User: An arginine stands out from a helix of my target, a VOC domain-containing protein. How does my nanobody meet that surface?

Target: MPVKVDALDHLVINVADVDRTVAWYQQVLGMKAQSFDPGPGKTRRTSLQFGNQKINVRPKDADKVDWFTADHVMAGSDDLCFLTTSTPDAVVTHLNALGIAIEEGPVAKQGARGTLRSVYCRDPDGSLIEISSYQD

Starting nanobody: EVQLVESGGGQVETGGSLRLSCQASGSTFSEYVMAWFRQRPGKEREFVATISTKENVATYGSSVKGRFTISRDNAKSTVYLQMNSLKPEDTAVYYCYAYRGRISSWGQGTQVTVSS

A model of the two together, with the target as the first chain:
């Protein structure tokens, strides 16, 4: 029987400053930071919880023996789309209130299940962040 | 770059209040996102609160929401943390943090001790 995956459970982002990333993602995307213990002899790690997923926030300079990751570690190299029930106009108002530049949008984009309405900005490392809702 | 100096820490009884201040110097304060973090004894540093550059939008950690209030005064280049209904688990070193894009800075920290 072929192996088949059902969902993305979590991802790891490599960042220049864990505390800055935590502050930004909680303020802008409404995520909740949690500290967790990866096991004996290892430094505690930070995750950002949202919906039924999480993002593990890895310092880009963390030792790859202790915390292996992608072959090519670069802060600001992510391109991520997050779903919200907020309208695109509410997202624009939210980003403006926070003083965050809107890179593009509201704009229609093709999502995994049909047309998205998307608003783009950059996280503190320059990763592209798309905040989107489905049209229907 | 910005330099940050915290003040206002001290000893207080459970249920009491303290107001922390963080004085910024050496840069344009209004362009920085300001935040507070704390480090409890034997624990990792954890997020407490952040306040935006525009419209003073505040976001709080779940353990302090409803009890702590972050505010800023751009004319005085100062961020504040009003801490009410203090509990022994709020005992920590509190750090002021600022960032603007890729530039960031930490204060030296101020001790808050909440006695039973």
């Amino acid at each position: 029987m072929p192996v088949k995956v059902d969902a993305l459970d979590h991802l790891v982002i490599n960042v220049a400053d864990v505390d800055r990333t935590v502050a930004w993602y909680q303020q802008v995307l409404g995520m909740k930071a949690q500290s967790f213990d990866p096991g004996p002899g290892k430094t505690r790690r930070t995750s950002l919880q949202f919906g039924n997923q999480k993002i593990n926030v890895r310092p880009k300079d963390a030792d790859k023996v202790d915390w292996f990751t992608a072959d090519h570690v670069m802060a600001g190299s992510d391109d991520l789309c997050f779903l919200t029930t907020s309208t695109p106009d509410a997202v624009v108002t939210h980003l403006n209130a926070l003083g965050i530049a809107i890179e593009e949008g509201p704009v229609a984009k093709q999502g995994a299940r049909g047309t998205l309405r998307s608003v783009y900005c950059r996280d503190p490392d320059g990763s592209l962040i798309e905040i989107s809702s489905y049209q229907d | 770059e910005v330099q940050l100096v915290e003040s206002g820490g001290g000893q207080v009884e459970t249920g009491g209040s303290l107001r922390l201040s963080c004085q910024a110097s050496g840069s344009t304060f209004s362009e920085y996102v300001m935040a507070w973090f704390r480090q409890r004894p034997g624990k990792e540093r954890e997020f407490v609160a952040t306040i935006s550059t525009k419209e003073n939008v505040a976001t709080y950690g779940s353990s302090v929401k409803g009890r702590f209030t972050i505010s800023r005064d751009n004319a005085k280049s100062t961020v504040y943390l009003q801490m009410n209904s203090l509990k022994p688990e709020d005992t920590a070193v509190y750090y002021c943090y600022a960032y603007r894009g890729r530039i960031s800075s930490w204060g030296q920290g101020t001790q808050v001790t909440v006695s039973s």

Reply: All structures and binding effects here are computed predictions, not laboratory measurements. Numbering runs sequentially along each chain, without an antibody scheme. The nanobody's CDR3 surrounds that arginine, target Arg20, while CDR2 lies against target Gln27, Ala97, Leu98 and Gly99. Framework Arg45 forms a salt bridge with target Asp19.

User: What do Y99F and R102K do in CDR3?

Reply: They are predicted to strengthen binding, making this variant the running best. Tyr99 touches target Arg20, whereas Phe99 also reaches Ala23 and Trp24, suggesting that the ring suits this nonpolar patch better without its hydroxyl. Lys102 keeps the backbone hydrogen bond to target Arg20 but loses the bond to Asp125. Neither mutation is tested alone.

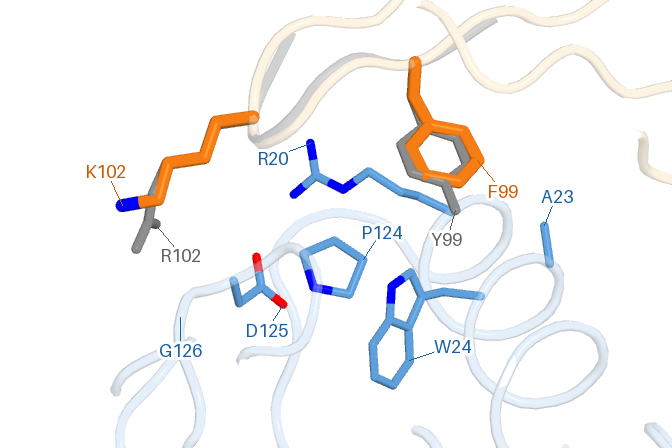
Y99F and R102K are shown near target Arg20, Trp24 and Asp125, with old side chains gray, new ones orange and target residues blue. Dashes in these pictures mark polar contacts in a single prediction; the text goes by what most predictions agree on, which may be fewer bonds.

User: What about K54L in CDR2 with K102A?

Reply: Predicted affinity decreases sharply, and the variant has no reliable placement. In the running best, Lys54 touches target Gly99 and Lys102 touches target Asp125. Losing those contacts or the positive charges may be responsible.

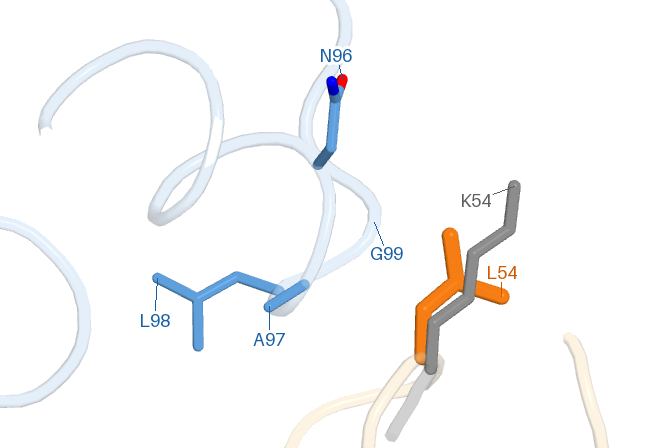
K54L is overlaid on the earlier pose, near target Leu98 and Gly99.

User: And V57F in CDR2?

Reply: It is expected to reduce affinity greatly. Val57 rests against target Ala97 and Leu98, where a phenyl ring may be too bulky, though no dependable pose emerges to confirm that.

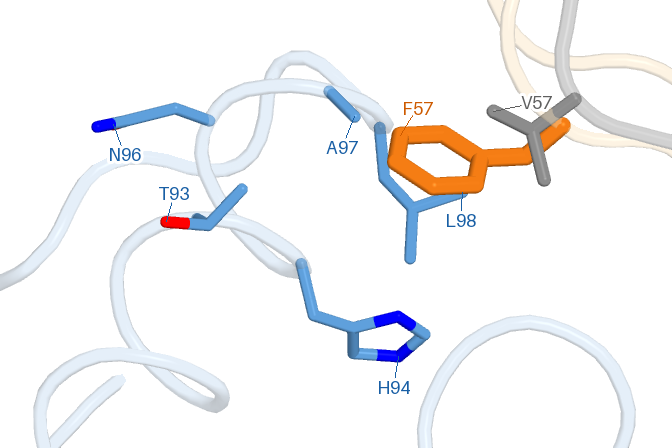
V57F is laid onto the earlier pose beside target Ala97 and Leu98.

User: How do E55I, V57S and G101L fare together?

Reply: This variant is predicted to bind far more weakly, and its position is uncertain. Serine offers less nonpolar surface than Val57 to target Ala97 and Leu98, and leucine might disturb CDR3 where Gly101's backbone bonds to target Arg20. Replacing Glu55, which touches target Ala97, may also matter.

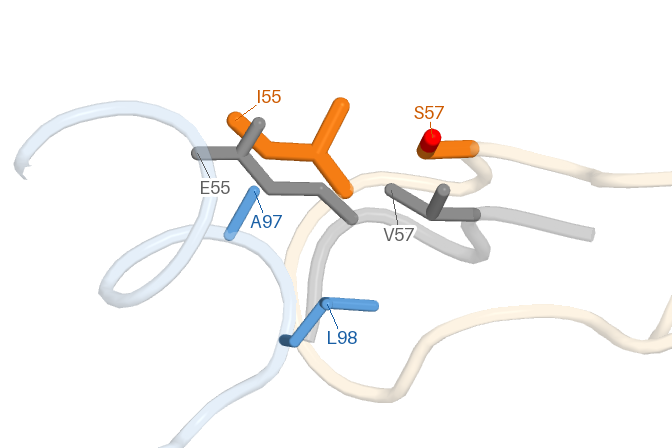
E55I and V57S appear with target Ala97 and Leu98.

User: What happens with S52M and F99Y?

Reply: The pair is predicted to weaken binding greatly, leaving no trustworthy pose. Methionine may crowd the spot where CDR2's small Ser52 meets target Leu98, while tyrosine returns a hydroxyl to the patch at target Ala23 and Trp24.

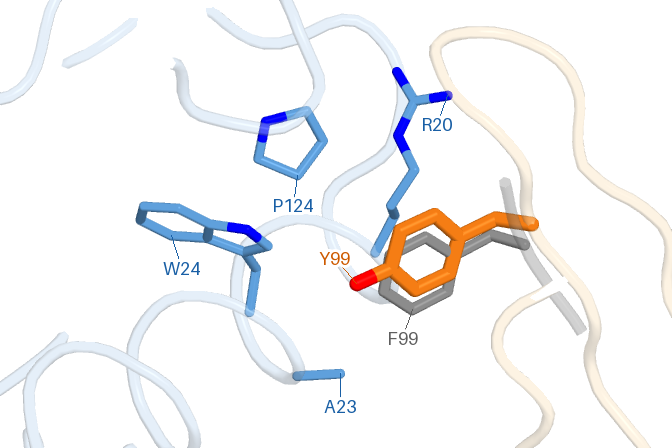
F99Y is shown among target Arg20, Ala23, Trp24 and Pro124.

User: Suppose CDR2 takes T50F and K54T.

Reply: Predicted affinity decreases steeply, with no clear docking arrangement. Thr50 touches target Ala23 and hydrogen-bonds to Gln27; phenylalanine cannot make that side-chain bond and may not fit. Shortening Lys54 could also cost its contact with target Gly99.

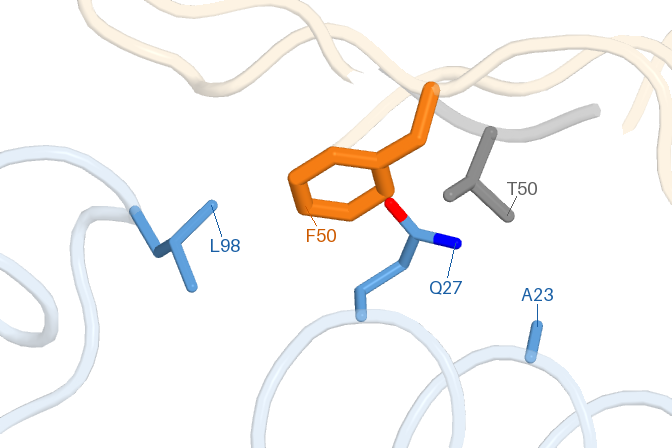
T50F appears beside target Ala23, Gln27 and Leu98.

User: What about T59Y with F99Y?

Reply: These are expected to reduce affinity severely, and the pose is unresolved. CDR2's Thr59 lies against target Gln26 and Gln27, perhaps with little room for a ring. The starting design accommodates Tyr99, so that mutation alone may not explain the drop.

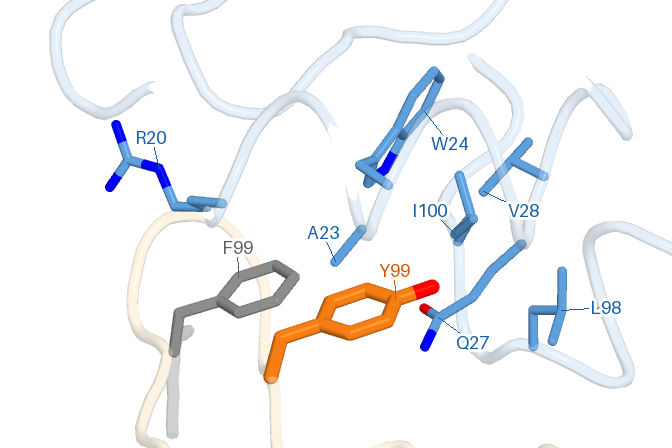
F99Y is drawn with target residues including Arg20, Trp24 and Gln27.

User: And F99Q alone?

Reply: It is predicted to weaken binding. Where Phe99 presses against target Arg20, Ala23 and Trp24, glutamine only grazes Trp24 and Gln27. The nanobody shifts, and its Arg45 loses the salt bridge to target Asp19. A flexible, polar side chain apparently cannot hold this spot as the ring does.

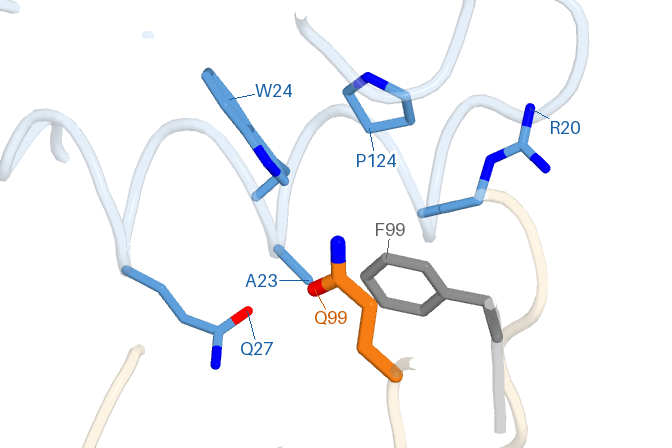
F99Q is shown near target Arg20, Ala23, Trp24 and Gln27.

User: What does T53S do in CDR2?

Reply: Predicted affinity decreases. Thr53 hydrogen-bonds to the backbone of target Leu98, while serine merely brushes Leu98 and Gly99. Both have a hydroxyl, so threonine's methyl group may help orient it.

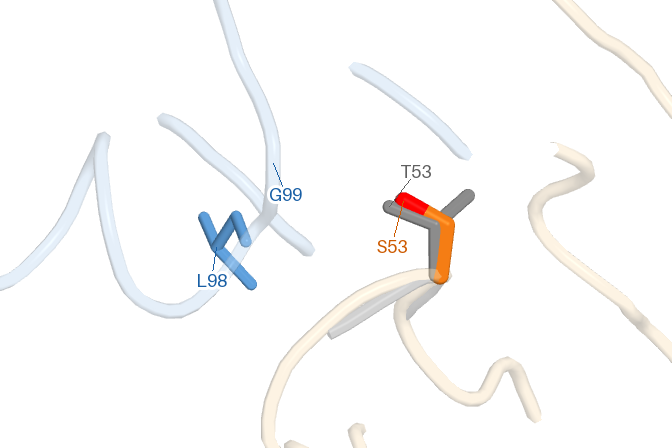
T53S appears next to target Leu98 and Gly99.

User: How about I51V and S52G in the same loop?

Reply: The variant is predicted to bind much more weakly and cannot be placed with confidence. Ile51 hardly reaches target Gln27, so it may mainly support the loop. Glycine removes the Ser52 side chain beside target Leu98 and could loosen the backbone.

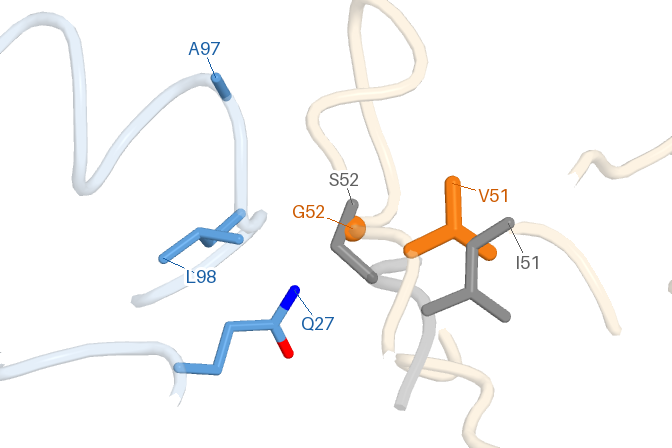
I51V and S52G are drawn with target Gln27, Ala97 and Leu98.

User: What follows from T50I, E55N and Y97F?

Reply: Predicted affinity increases, and all three join the running best. Ile50 trades threonine's hydrogen bond for packing against target Gln27 and still touches Ala23. Asn55 bonds to the backbone of target Ala97. In CDR3, Phe97 stays on target Arg20 but gives up tyrosine's bond to Asp17. Elsewhere, Val57's backbone bonds to target Gln27, and Phe99 reaches target Pro124. The gains seem to outweigh the losses, though no single mutation can be credited.

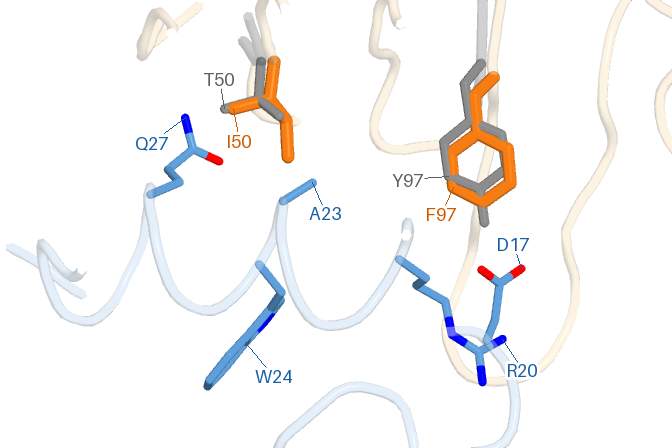
T50I and Y97F are shown with target Asp17, Arg20, Ala23 and Gln27.

User: What does K54Y do on that background?

Reply: It is expected to reduce affinity substantially. Tyrosine contacts target Ala97, whereas Lys54 contacts target Gly99. That shift hardly explains so large an effect; the lost charge may contribute.

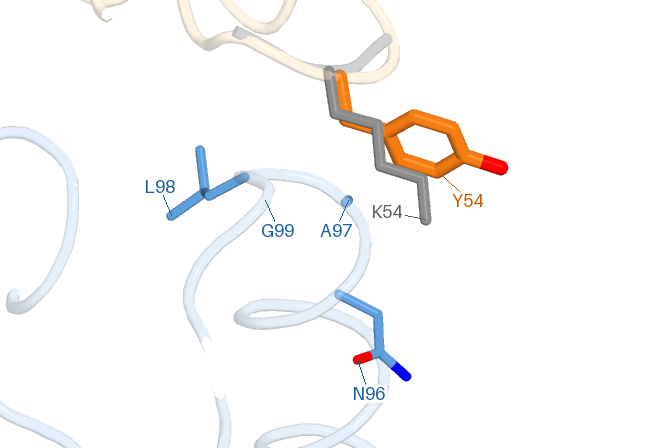
K54Y appears alongside target Asn96, Ala97, Leu98 and Gly99.

User: And N55M?

Reply: This is expected to enhance affinity and is carried forward. Asparagine's side-chain bond to target Ala97 gives way to a bond between the two backbones, and methionine also lies against that alanine. The benefit plausibly comes from adding nonpolar contact while retaining a hydrogen bond.

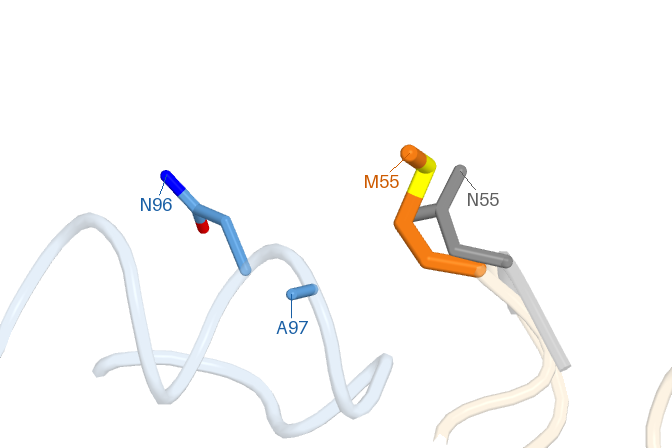
N55M is shown beside target Asn96 and Ala97.

User: What about V57I with F97L?

Reply: The variant is predicted to bind more tightly and becomes the running best. Both positions keep their partners: Ile57 meets target Gln27, Ala97 and Leu98, and Leu97 meets target Arg20. New hydrogen bonds join Lys102's backbone to that of target Pro124, and Ser104 to target Arg20, while framework Glu44 touches target Arg44. Either mutation might let the interface settle more closely.

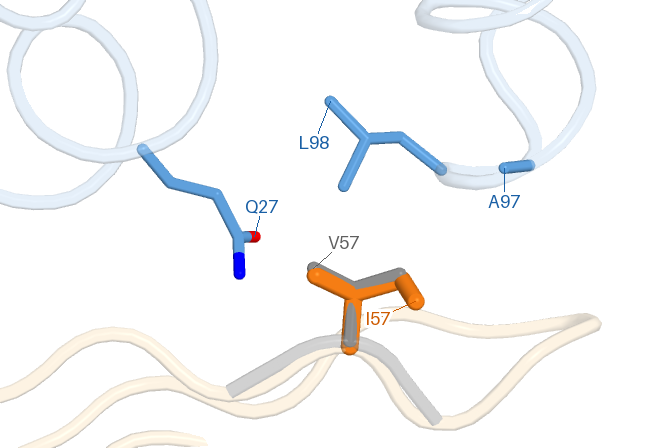
V57I is drawn with target Gln27, Ala97 and Leu98.

User: How does S52R fare?

Reply: It is predicted to weaken binding drastically, with no credible pose. Arginine probably overfills the space Ser52 occupies beside target Leu98.

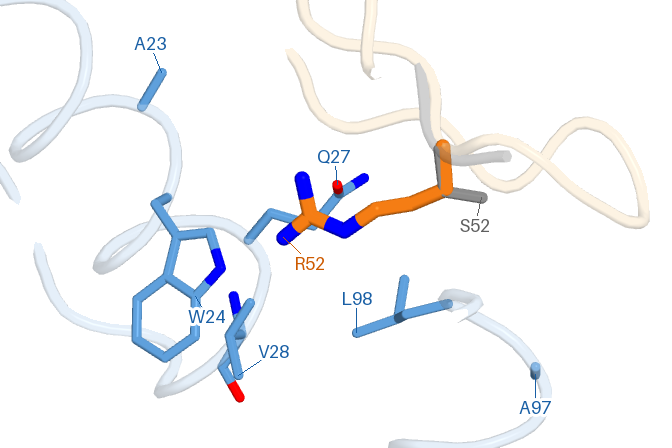
S52R is superimposed on the earlier pose near target Trp24, Gln27 and Leu98.

User: And F99M with G101A?

Reply: Predicted affinity decreases by a wide margin. Met99 retains target Arg20 but loses the ring's contacts with Trp24 and Pro124. Ala101 lacks glycine's backbone bond to target Arg20, and the backbone bonds from nanobody Met55 and Lys102 also disappear. Either the missing ring or the added methyl could unsettle CDR3.

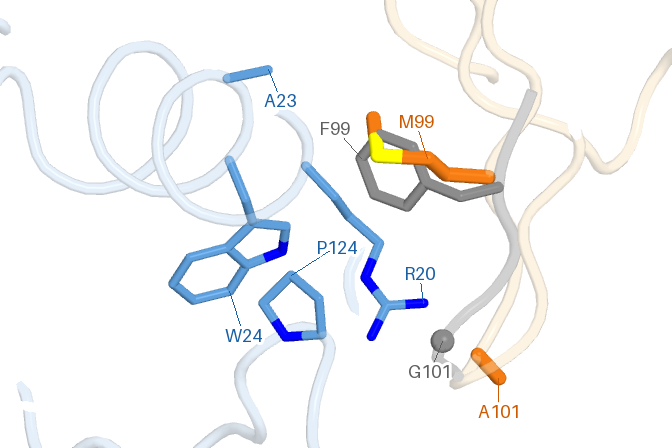
F99M and G101A appear with target Arg20, Ala23, Trp24 and Pro124.

User: Which design is best overall?

Reply: The design carrying T50I, E55M, V57I, Y97L, Y99F and R102K is predicted to bind far more tightly than the start, with a confidently modelled interface.

Its sequence is: EVQLVESGGGQVETGGSLRLSCQASGSTFSEYVMAWFRQRPGKEREFVAIISTKMNIATYGSSVKGRFTISRDNAKSTVYLQMNSLKPEDTAVYYCLAFRGKISSWGQGTQVTVSS

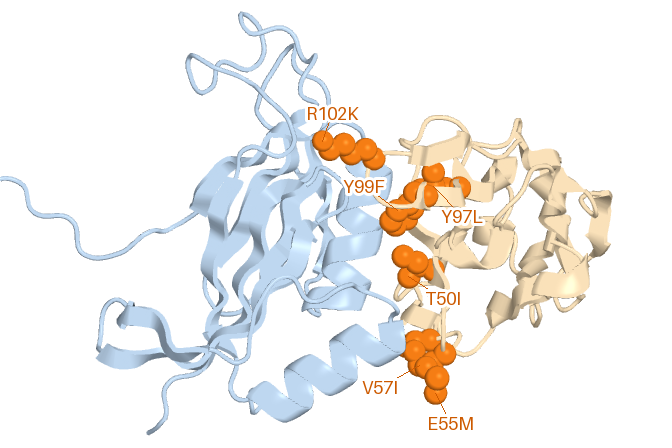
The whole complex shows the target in pale blue and the nanobody in pale orange, with side chains that differ from the start as orange spheres.

User: What does this target want from a binder?

Reply: The predictions favor nonpolar packing secured by backbone hydrogen bonds. In CDR3, that means Phe99 against target Arg20, Trp24 and Pro124, a nonpolar residue such as leucine at 97, and Gly101 and Lys102 offering their backbones to target Arg20. Framework Arg45 pairs with target Asp19.

In CDR2, they favor isoleucine at 50 and 57 and methionine at 55, covering target Ala23, Gln27, Ala97 and Leu98. Small Ser52, hydrogen-bonding Thr53 and charged Lys54 are best retained.

They disfavor bulky residues at binder positions 52 and 57, tyrosine at 54, serine at 53 and glutamine at 99. Rings at 50 or 59, glycine at 52 and replacements for Gly101 also look unfavorable, though that evidence comes only from combined mutations.